# Fitting an antibody to a helical face of a TonB family protein

How can one binder cover a surface that is both oily and charged? This site, on a TonB family protein from Mesorhizobium, is a helical face where leucines and alanines lie beside acidic residues, with lysines on nearby loops. Burying nonpolar groups is generally favorable, but stripping water from a charge is costly unless a new partner replaces it.

Target sequence, possibly a single domain: MSAAIYACWKPPPGTAGMSLTLRFSLRRNGTLIGKPRATFSDLGTDSALNRAFVASILEALDEALPLPFSDSMGGAIAGRMLAPRFTATFERAS

Starting antibody Fv: VH: QVQLQESGPGLVKPSETLSLTCTVSGFSGGLYIFHWVRQAPGKGLEWLGVIYSLDITYYNTPFTSRLTISVDTSKNQFSLKLSSVTAADTAVYYCARGRGWAIEHWGQGTLVTVSS VL: EIVLTQSPDFQSVTPKEKVTITCRASQSVGTDLHWYQQKPDQSPKLLIKHASQLMSGIPSRFSGSGSGTDFTLTINSLEAEDAATYYCQQSYTTRSTFGQGTKLEIK

Folding the sequences together gives this model.
Amino acid sequence: MSAAIYACWKPPPGTAGMSLTLRFSLRRNGTLIGKPRATFSDLGTDSALNRAFVASILEALDEALPLPFSDSMGGAIAGRMLAPRFTATFERAS
Amino acid sequence: QVQLQESGPGLVKPSETLSLTCTVSGFSGGLYIFHWVRQAPGKGLEWLGVIYSLDITYYNTPFTSRLTISVDTSKNQFSLKLSSVTAADTAVYYCARGRGWAIEHWGQGTLVTVSS
Amino acid sequence: EIVLTQSPDFQSVTPKEKVTITCRASQSVGTDLHWYQQKPDQSPKLLIKHASQLMSGIPSRFSGSGSGTDFTLTINSLEAEDAATYYCQQSYTTRSTFGQGTKLEIK
Repeated sequence: MSAAIYACWKPPPGTAGMSLTLRFSLRRNGTLIGKPRATFSDLGTDSALNRAFVASILEALDEALPLPFSDSMGGAIAGRMLAPRFTATFERAS
Repeated sequence: QVQLQESGPGLVKPSETLSLTCTVSGFSGGLYIFHWVRQAPGKGLEWLGVIYSLDITYYNTPFTSRLTISVDTSKNQFSLKLSSVTAADTAVYYCARGRGWAIEHWGQGTLVTVSS
Repeated sequence: EIVLTQSPDFQSVTPKEKVTITCRASQSVGTDLHWYQQKPDQSPKLLIKHASQLMSGIPSRFSGSGSGTDFTLTINSLEAEDAATYYCQQSYTTRSTFGQGTKLEIK
């Protein structure tokens, strides 16, 4: 489930090691219920970079939703509190 | 499906605050990415700023001291305030909703003239 | 700040011809580059997102390519209705920027 959101996610340069847990719920059809909420963060000291990190996660969520659930998966997920963790890995040489 | 409409005064005096509201229809949910973009007459597009869910804002560098973007989710509205305007701020102002990384839905634009 | 430079600034073109517009970024933006069409007195319209993803409802004569710093918008057989100004936009950084625009006119 979280794989589709992670596949859309592009952490900003310089955010390696930062993490955030985002809490939200989905409808049976994979659309968002209400407003997502950050429940854990391990960010740096640069407030502008911290905000860019969070914004990138919101962009990925916005791009990936609605998630394409099967009927059975939709029934299993609907209304449950989800809390995926987003962790930026260390940048590799390109 | 998502529709945006700018509203506000078309004429603002120099040194005053330009204040615009964008009403968003067809929008539901707590996840949003809202932009303001302007275009001076005969000129190109100039990105002003963005507001995300969780009150995250970014402003184009020349505007960081003058620009405020805010959201009223109870009214499905977001707004722009630009203080200390001059004639250089005369432009068509667009509100827009992003979808992920691109700006997918645009309002029709509203001309604001700064003149005494 | 990432500067996007489009080329050409202006082009007068004959219908049915192939048109190529370029956008060059001052630093790599990966594939976070989008194209917009703006007709006179109208709002911009998103044509292509992520360098090459054609938006629903956009004619297949439009295509985009590129990554990093060099990007191209192509109109393979120009129609009269394609007379407009075209803008590239990067979203690689949260402070987005637009190119200066490319105006196409029908000859």

Numbering is sequential along each chain and follows no antibody scheme. None of these antibodies has been made or assayed; structures and outcomes alike are computed.

At the start, heavy Leu31 and Ile33 in CDR-H1 rest against the helix around target Asp62, while CDR-H2 covers the stretch from Arg51 to Glu59. In CDR-H3, heavy Arg97, Arg99 and Gly100 converge on target Asp62. Light Asp32 and Lys49 form salt bridges with target Lys10 and Glu63, respectively. Each design is built from, and compared with, the best so far, called the baseline.

## 1. Heavy R99L

Heavy R99L ranks worse than the starting baseline. Arg99 hydrogen-bonds to the backbone of target Asp62 and Leu65. A leucine side chain cannot do this, which may explain the loss, although the variant has no reliably modelled pose.

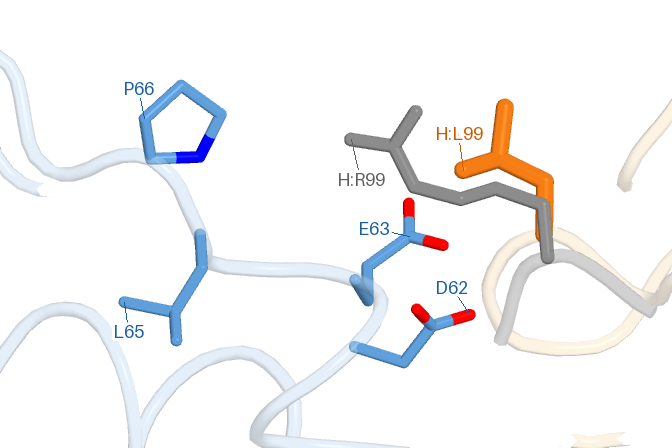
Heavy R99L, with the old side chain gray, the new one orange, and target Asp62, Glu63 and Leu65 blue. Each close-up shows one of several predicted models, with close polar atoms joined by dashes; the description keeps to bonds found in a majority of the models.

## 2. Heavy G30T

Heavy G30T, in CDR-H1, is predicted to be very damaging. Gly30 grazes the target loop at Leu32, Gly34, Lys35 and Pro36. Threonine may crowd that loop or disfavor a backbone shape open to glycine, but its placement is too uncertain to tell.

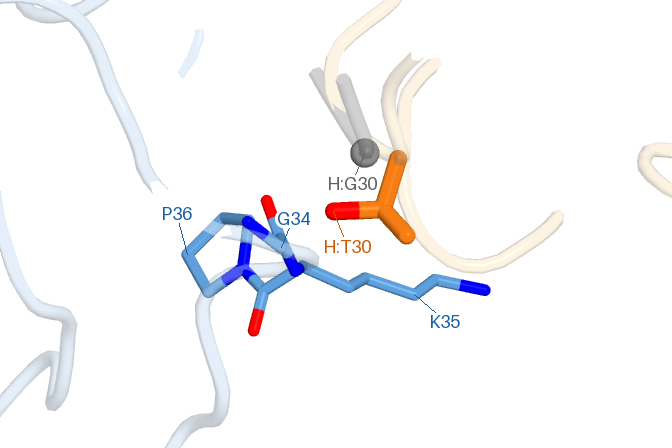
Heavy G30T laid onto the baseline pose, beside target Gly34, Lys35 and Pro36.

## 3. Heavy L54Y

With heavy L54Y, predicted affinity falls sharply. Leu54 in CDR-H2 makes a nonpolar contact with target Leu58. No dependable structure emerges for tyrosine; plausibly its longer, polar-tipped side chain does not fit where leucine does.

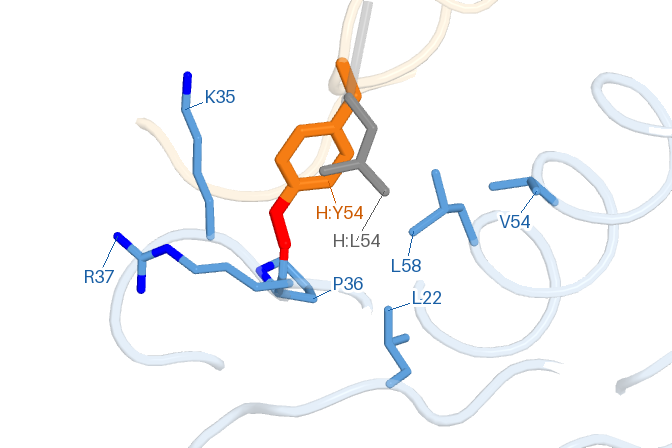
Heavy L54Y among target Pro36, Val54 and Leu58.

## 4. Heavy S53L

Heavy S53L ranks far worse. Ser53, also in CDR-H2, only brushes target Leu58. Leucine could in principle extend that contact, but the complex is no longer modelled with confidence, suggesting little room for a larger residue.

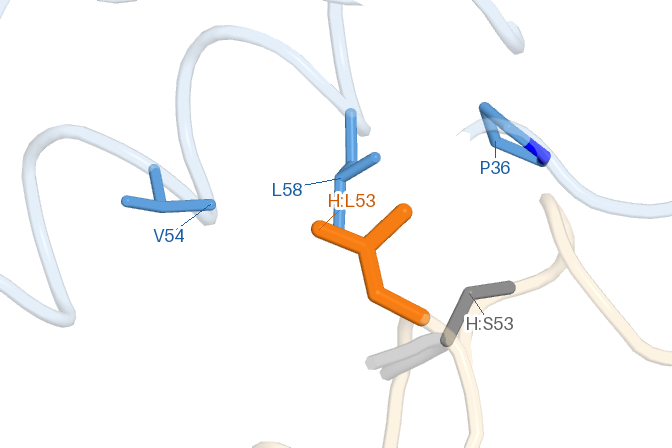
Heavy S53L overlaid on the baseline pose, near target Pro36, Val54 and Leu58.

## 5. Heavy R99K and light Y92M

Together, heavy R99K and light Y92M are predicted to boost binding. Heavy Lys99 keeps the hydrogen bonds to the backbone of target Asp62 and Leu65, adds one to the backbone of Glu63, and lies against Asp62. Its compact ammonium group may suit this cluster of carbonyls. In CDR-L3, Met92 skims target Pro13 just as tyrosine does. Neither mutation is tried alone, so neither can claim the gain. Both enter the baseline.

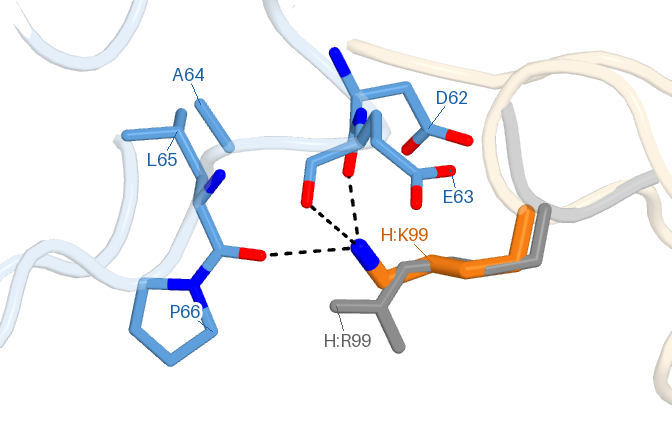
Heavy R99K with target Asp62, Glu63 and Leu65.

## 6. Heavy G100H

Heavy G100H is expected to hurt badly. Gly100 hydrogen-bonds to target Asp62 through its own backbone, which requires a close approach. An imidazole ring may obstruct that approach or reshape CDR-H3, though the variant's geometry remains unresolved.

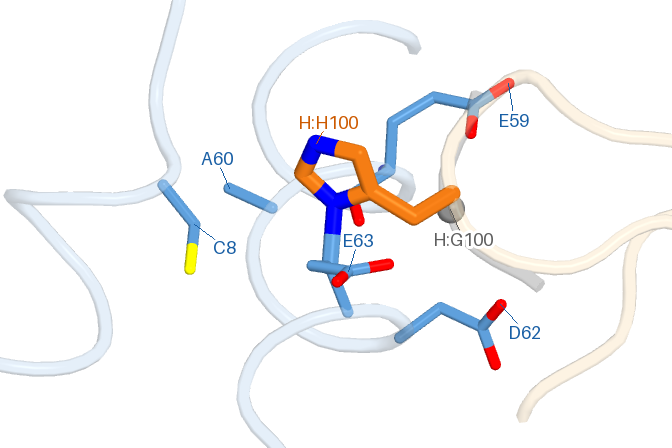
Heavy G100H near target Glu59, Asp62 and Glu63.

## 7. Heavy L54R

Heavy L54R is predicted to diminish binding greatly. It puts a long, charged side chain where leucine meets target Leu58, and yields no trustworthy pose. Read alongside tyrosine, the result suggests a preference for a compact, nonpolar residue.

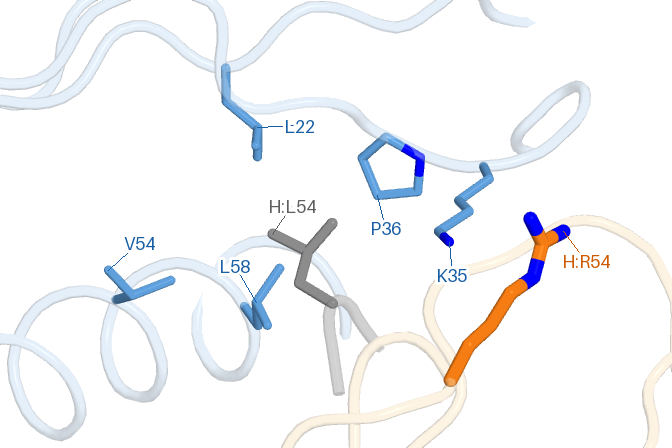
Heavy L54R placed on the baseline pose, with target Lys35, Val54 and Leu58.

## 8. Heavy Y52H

The design carrying heavy Y52H ranks far worse. Tyr52 in CDR-H2 covers target Ala55, Leu58 and Glu59 and hydrogen-bonds to Glu59. Histidine's contacts cannot be assigned reliably, but its more polar ring may be a poor cover for the alanine and leucine.

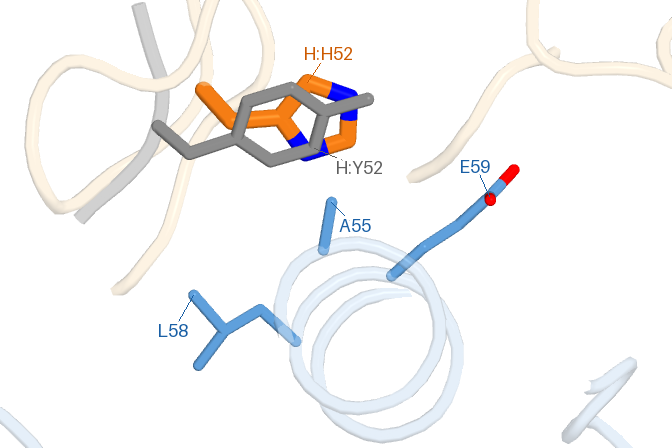
Heavy Y52H beside target Ala55, Leu58 and Glu59.

## 9. Heavy Y58F

Predicted affinity rises with heavy Y58F. In the baseline, Tyr58 leans on target Arg51 and hydrogen-bonds to the backbone of Arg51 and Ala52. Phenylalanine gives up those bonds and packs against Arg51, Ala52 and Ala55, while heavy Ile56 gains contact with target Arg51. Removing the hydroxyl seems to let the ring settle onto the small, nonpolar alanines. The mutation is carried forward.

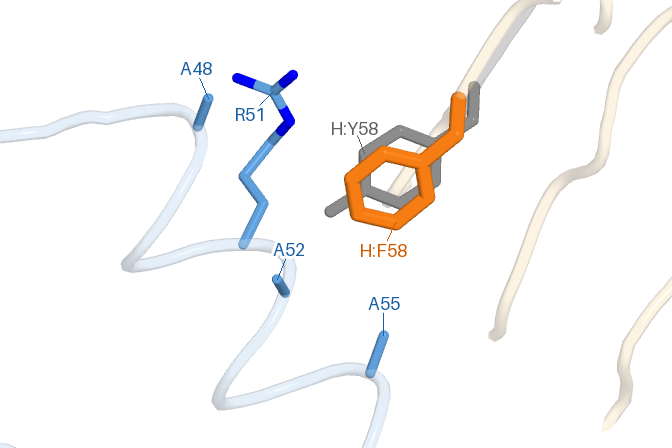
Heavy Y58F with target Arg51, Ala52 and Ala55.

## 10. Heavy S53L

On the updated baseline, heavy S53L is again predicted to be very damaging. Serine's glancing contact with target Leu58 once more gives way to an uncertain complex. The intervening mutations apparently make no room for leucine.

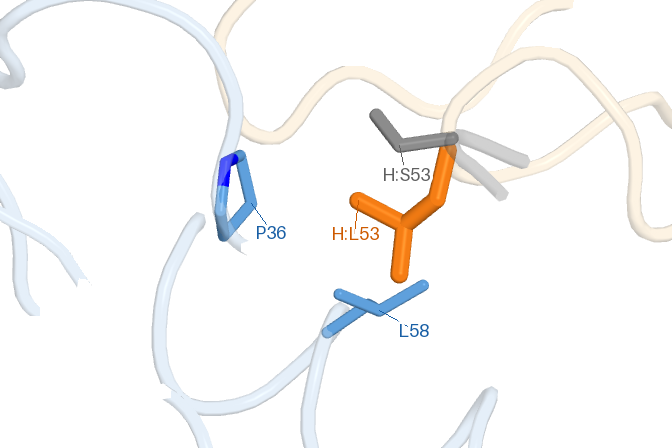
Heavy S53L superimposed on the baseline pose, near target Pro36 and Leu58.

## 11. Heavy K99F

Heavy K99F is expected to hurt. Lysine's hydrogen bonds to the target backbone disappear, and phenylalanine scarcely reaches Asp62 and Glu63. Heavy Leu54 also loses its contact with target Leu58. As with leucine at heavy position 99, the likely problem is a side chain with no hydrogen-bond donor.

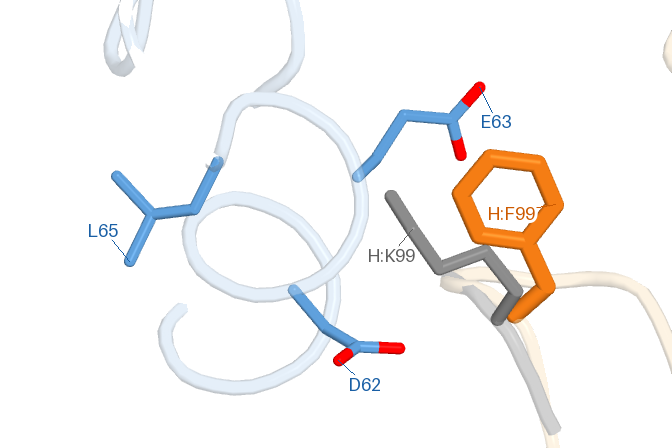
Heavy K99F beside target Asp62, Glu63 and Leu65.

## 12. Heavy W101R

Heavy W101R is predicted to be advantageous. In the baseline, Trp101 in CDR-H3 lies against target Cys8, Lys10, Glu59 and Glu63, with a hydrogen bond to Glu59. Arginine keeps the packing with Lys10 and Glu59, forms a salt bridge to Glu59 and hydrogen-bonds to the backbone of Lys10.

There are costs: arginine's positive charge sits near that of target Lys10, and heavy Lys99 loses its bond to the backbone of target Glu63. Pairing with the glutamate probably outweighs them. Arg101 joins the baseline.

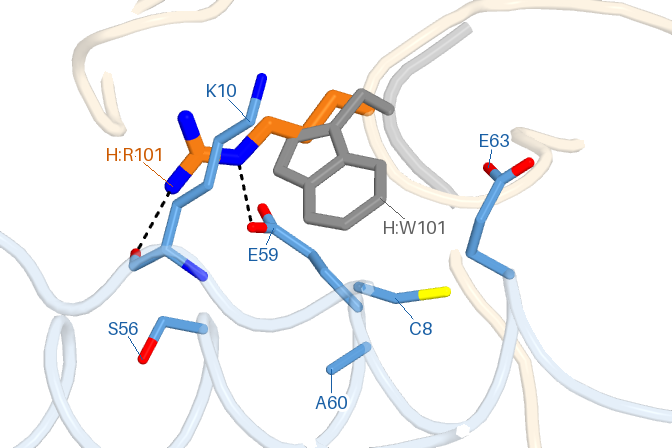
Heavy W101R among target Cys8, Lys10, Glu59 and Glu63.

## 13. Heavy I33F and F58Y

Combining heavy I33F with the reversion F58Y ranks far worse. Phe33 adds target Leu58 to isoleucine's contacts with Glu59 and Asp62. Tyr58 regains a bond to the backbone of target Ala52 but stops packing against Arg51 and Ala52.

Elsewhere, heavy Ile56 gains contact with target Ala55, but packing is lost between heavy Lys99 and target Asp62, and between light Thr94 and target Ala52. Heavy Arg101 also loses its bond to target Lys10. This design alone cannot apportion the damage.

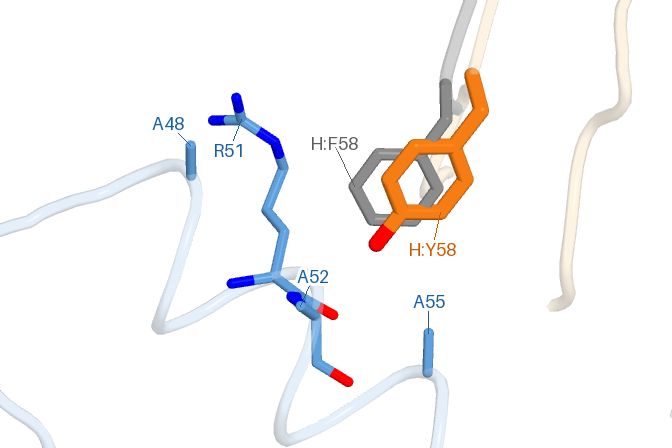
Heavy F58Y with target Arg51, Ala52 and Ala55.

## 14. Heavy G30K and R97Y

Predicted affinity falls steeply with heavy G30K plus R97Y. Lys30 presses against target Leu32, Ile33 and Gly34, but brings its charge near target Arg27. Tyr97 hardly meets target Asp62, so arginine's salt bridge is gone. Heavy Leu31 also parts from target Leu58, and heavy Arg101 loses both its bond and its close charge approach to target Lys10. Repulsion, crowding and the missing salt bridge could each contribute.

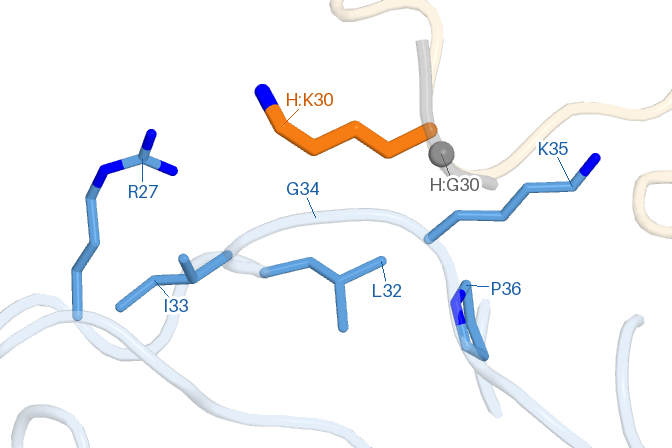
Heavy G30K near target Arg27, Leu32, Ile33 and Gly34.

## 15. Heavy Y52L

Heavy Y52L is predicted to be tolerated, ranking about level with the baseline. Leucine still covers target Ala55 and Leu58 but gives up the packing and hydrogen bond with Glu59. Heavy Ile56 picks up target Ala55, and the charge of heavy Arg101 is no longer close to target Lys10. Set against histidine, this suggests that nonpolar coverage matters more here than the hydrogen bond. The baseline keeps Tyr52.

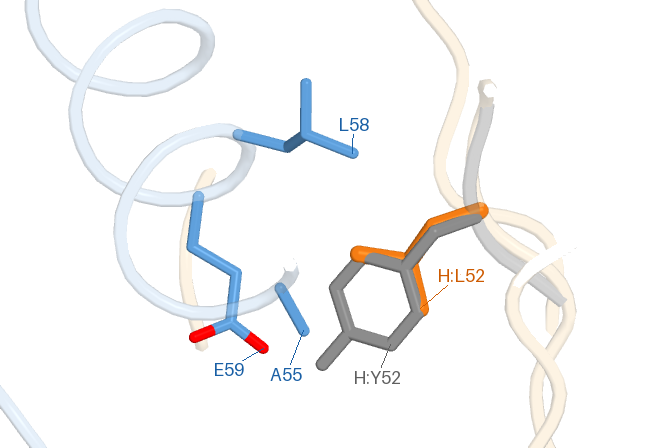
Heavy Y52L facing target Ala55, Leu58 and Glu59.

## 16. Heavy I33Y and K99I

The pair heavy I33Y and K99I is expected to hurt severely. Tyr33 keeps isoleucine's contacts and adds hydrogen bonds to target Asp62 and the backbone of Leu58. Ile99, unlike lysine, makes no lasting target contact. Also lost are heavy Arg97's salt bridge to target Asp62, heavy Leu31's packing against target Leu58, and heavy Arg101's bond to target Lys10. Whichever mutation is responsible, the new bonds seem not to repay the disruption.

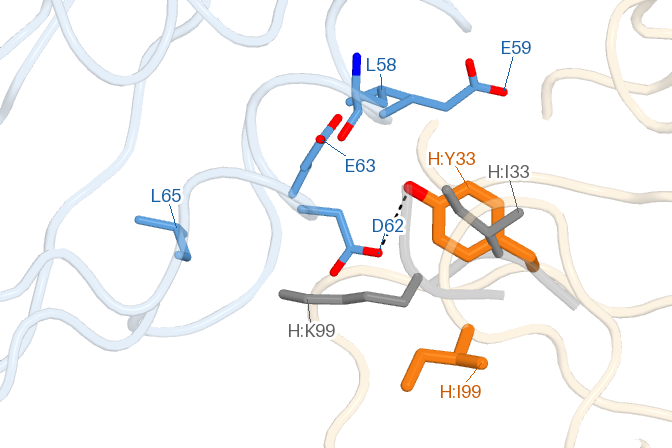
Heavy I33Y and K99I with target Leu58, Glu59, Asp62 and Leu65.

## 17. Heavy Y52W

Heavy Y52W ranks worse. Tryptophan covers the same target residues as tyrosine but makes no hydrogen bond to Glu59. Target Ala55 gains contact with heavy Ile56 and loses it with heavy Phe58. Since leucine does without the hydrogen bond, the likelier cause is the bulky indole disturbing its neighbors.

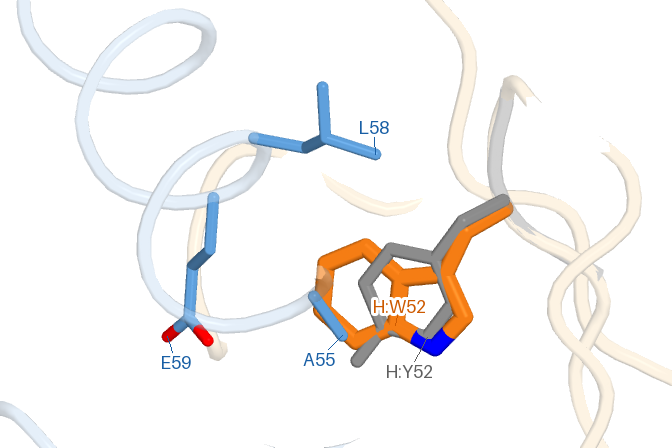
Heavy Y52W against target Ala55, Leu58 and Glu59.

## 18. Heavy I33F

On its own, heavy I33F is predicted to diminish binding greatly. The ring retains contact with target Glu59 and Asp62 and adds Leu58, while heavy Arg101 loses its bond to the backbone of target Lys10. These contacts do not fully explain so large a drop; strain from the larger side chain is one possibility. I33F is thus enough to do serious harm without the F58Y of design 13.

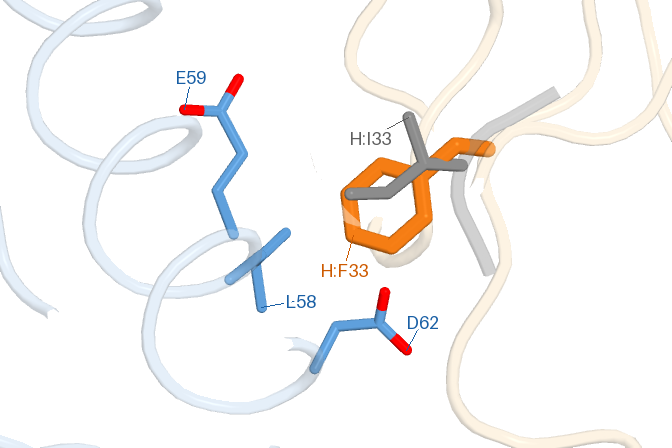
Heavy I33F beside target Leu58, Glu59 and Asp62.

## What this target wants from a binder

The best overall is design 12, carrying heavy Y58F, R99K and W101R with light Y92M. It ranks far better than the start, and its interface is confidently predicted.

Final sequence: VH: QVQLQESGPGLVKPSETLSLTCTVSGFSGGLYIFHWVRQAPGKGLEWLGVIYSLDITFYNTPFTSRLTISVDTSKNQFSLKLSSVTAADTAVYYCARGKGRAIEHWGQGTLVTVSS VL: EIVLTQSPDFQSVTPKEKVTITCRASQSVGTDLHWYQQKPDQSPKLLIKHASQLMSGIPSRFSGSGSGTDFTLTINSLEAEDAATYYCQQSMTTRSTFGQGTKLEIK

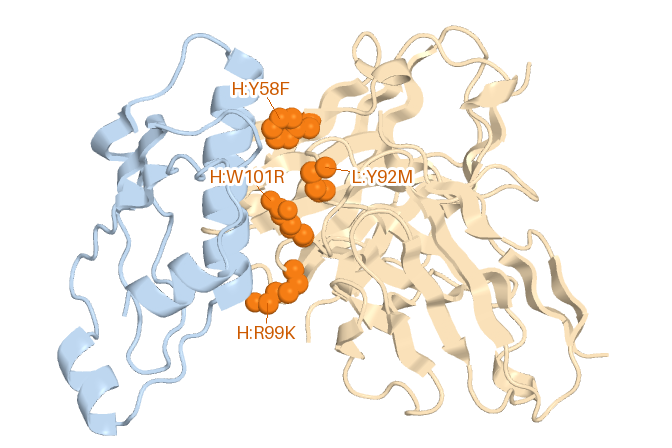
The whole final complex, with the target pale blue, the binder pale orange and side chains that differ from the start as orange spheres.

For the acidic part of the helix, the predictions favor positive charges and hydrogen-bond donors. Heavy Arg101 pairs with target Glu59, heavy Arg97 with target Asp62, and light Lys49 with target Glu63. At heavy position 99, a donor such as lysine reaches the target backbone where nonpolar replacements do not. Light Asp32 supplies the opposite charge for target Lys10.

For the nonpolar part, they favor hydrophobic side chains of matched size: heavy Leu31 and Leu54 against target Leu58, tyrosine or leucine at heavy position 52, heavy Ile56 on target Val54, and heavy Phe58 over target Ala52 and Ala55.

They also favor keeping heavy Gly30, Ser53 and Gly100 small, although few alternatives are sampled. The heavy-chain substitutions to avoid are aromatic rings at 33, histidine or tryptophan at 52, and large polar or charged residues at 54. An added contact is not expected to help if it unsettles the contacts around it.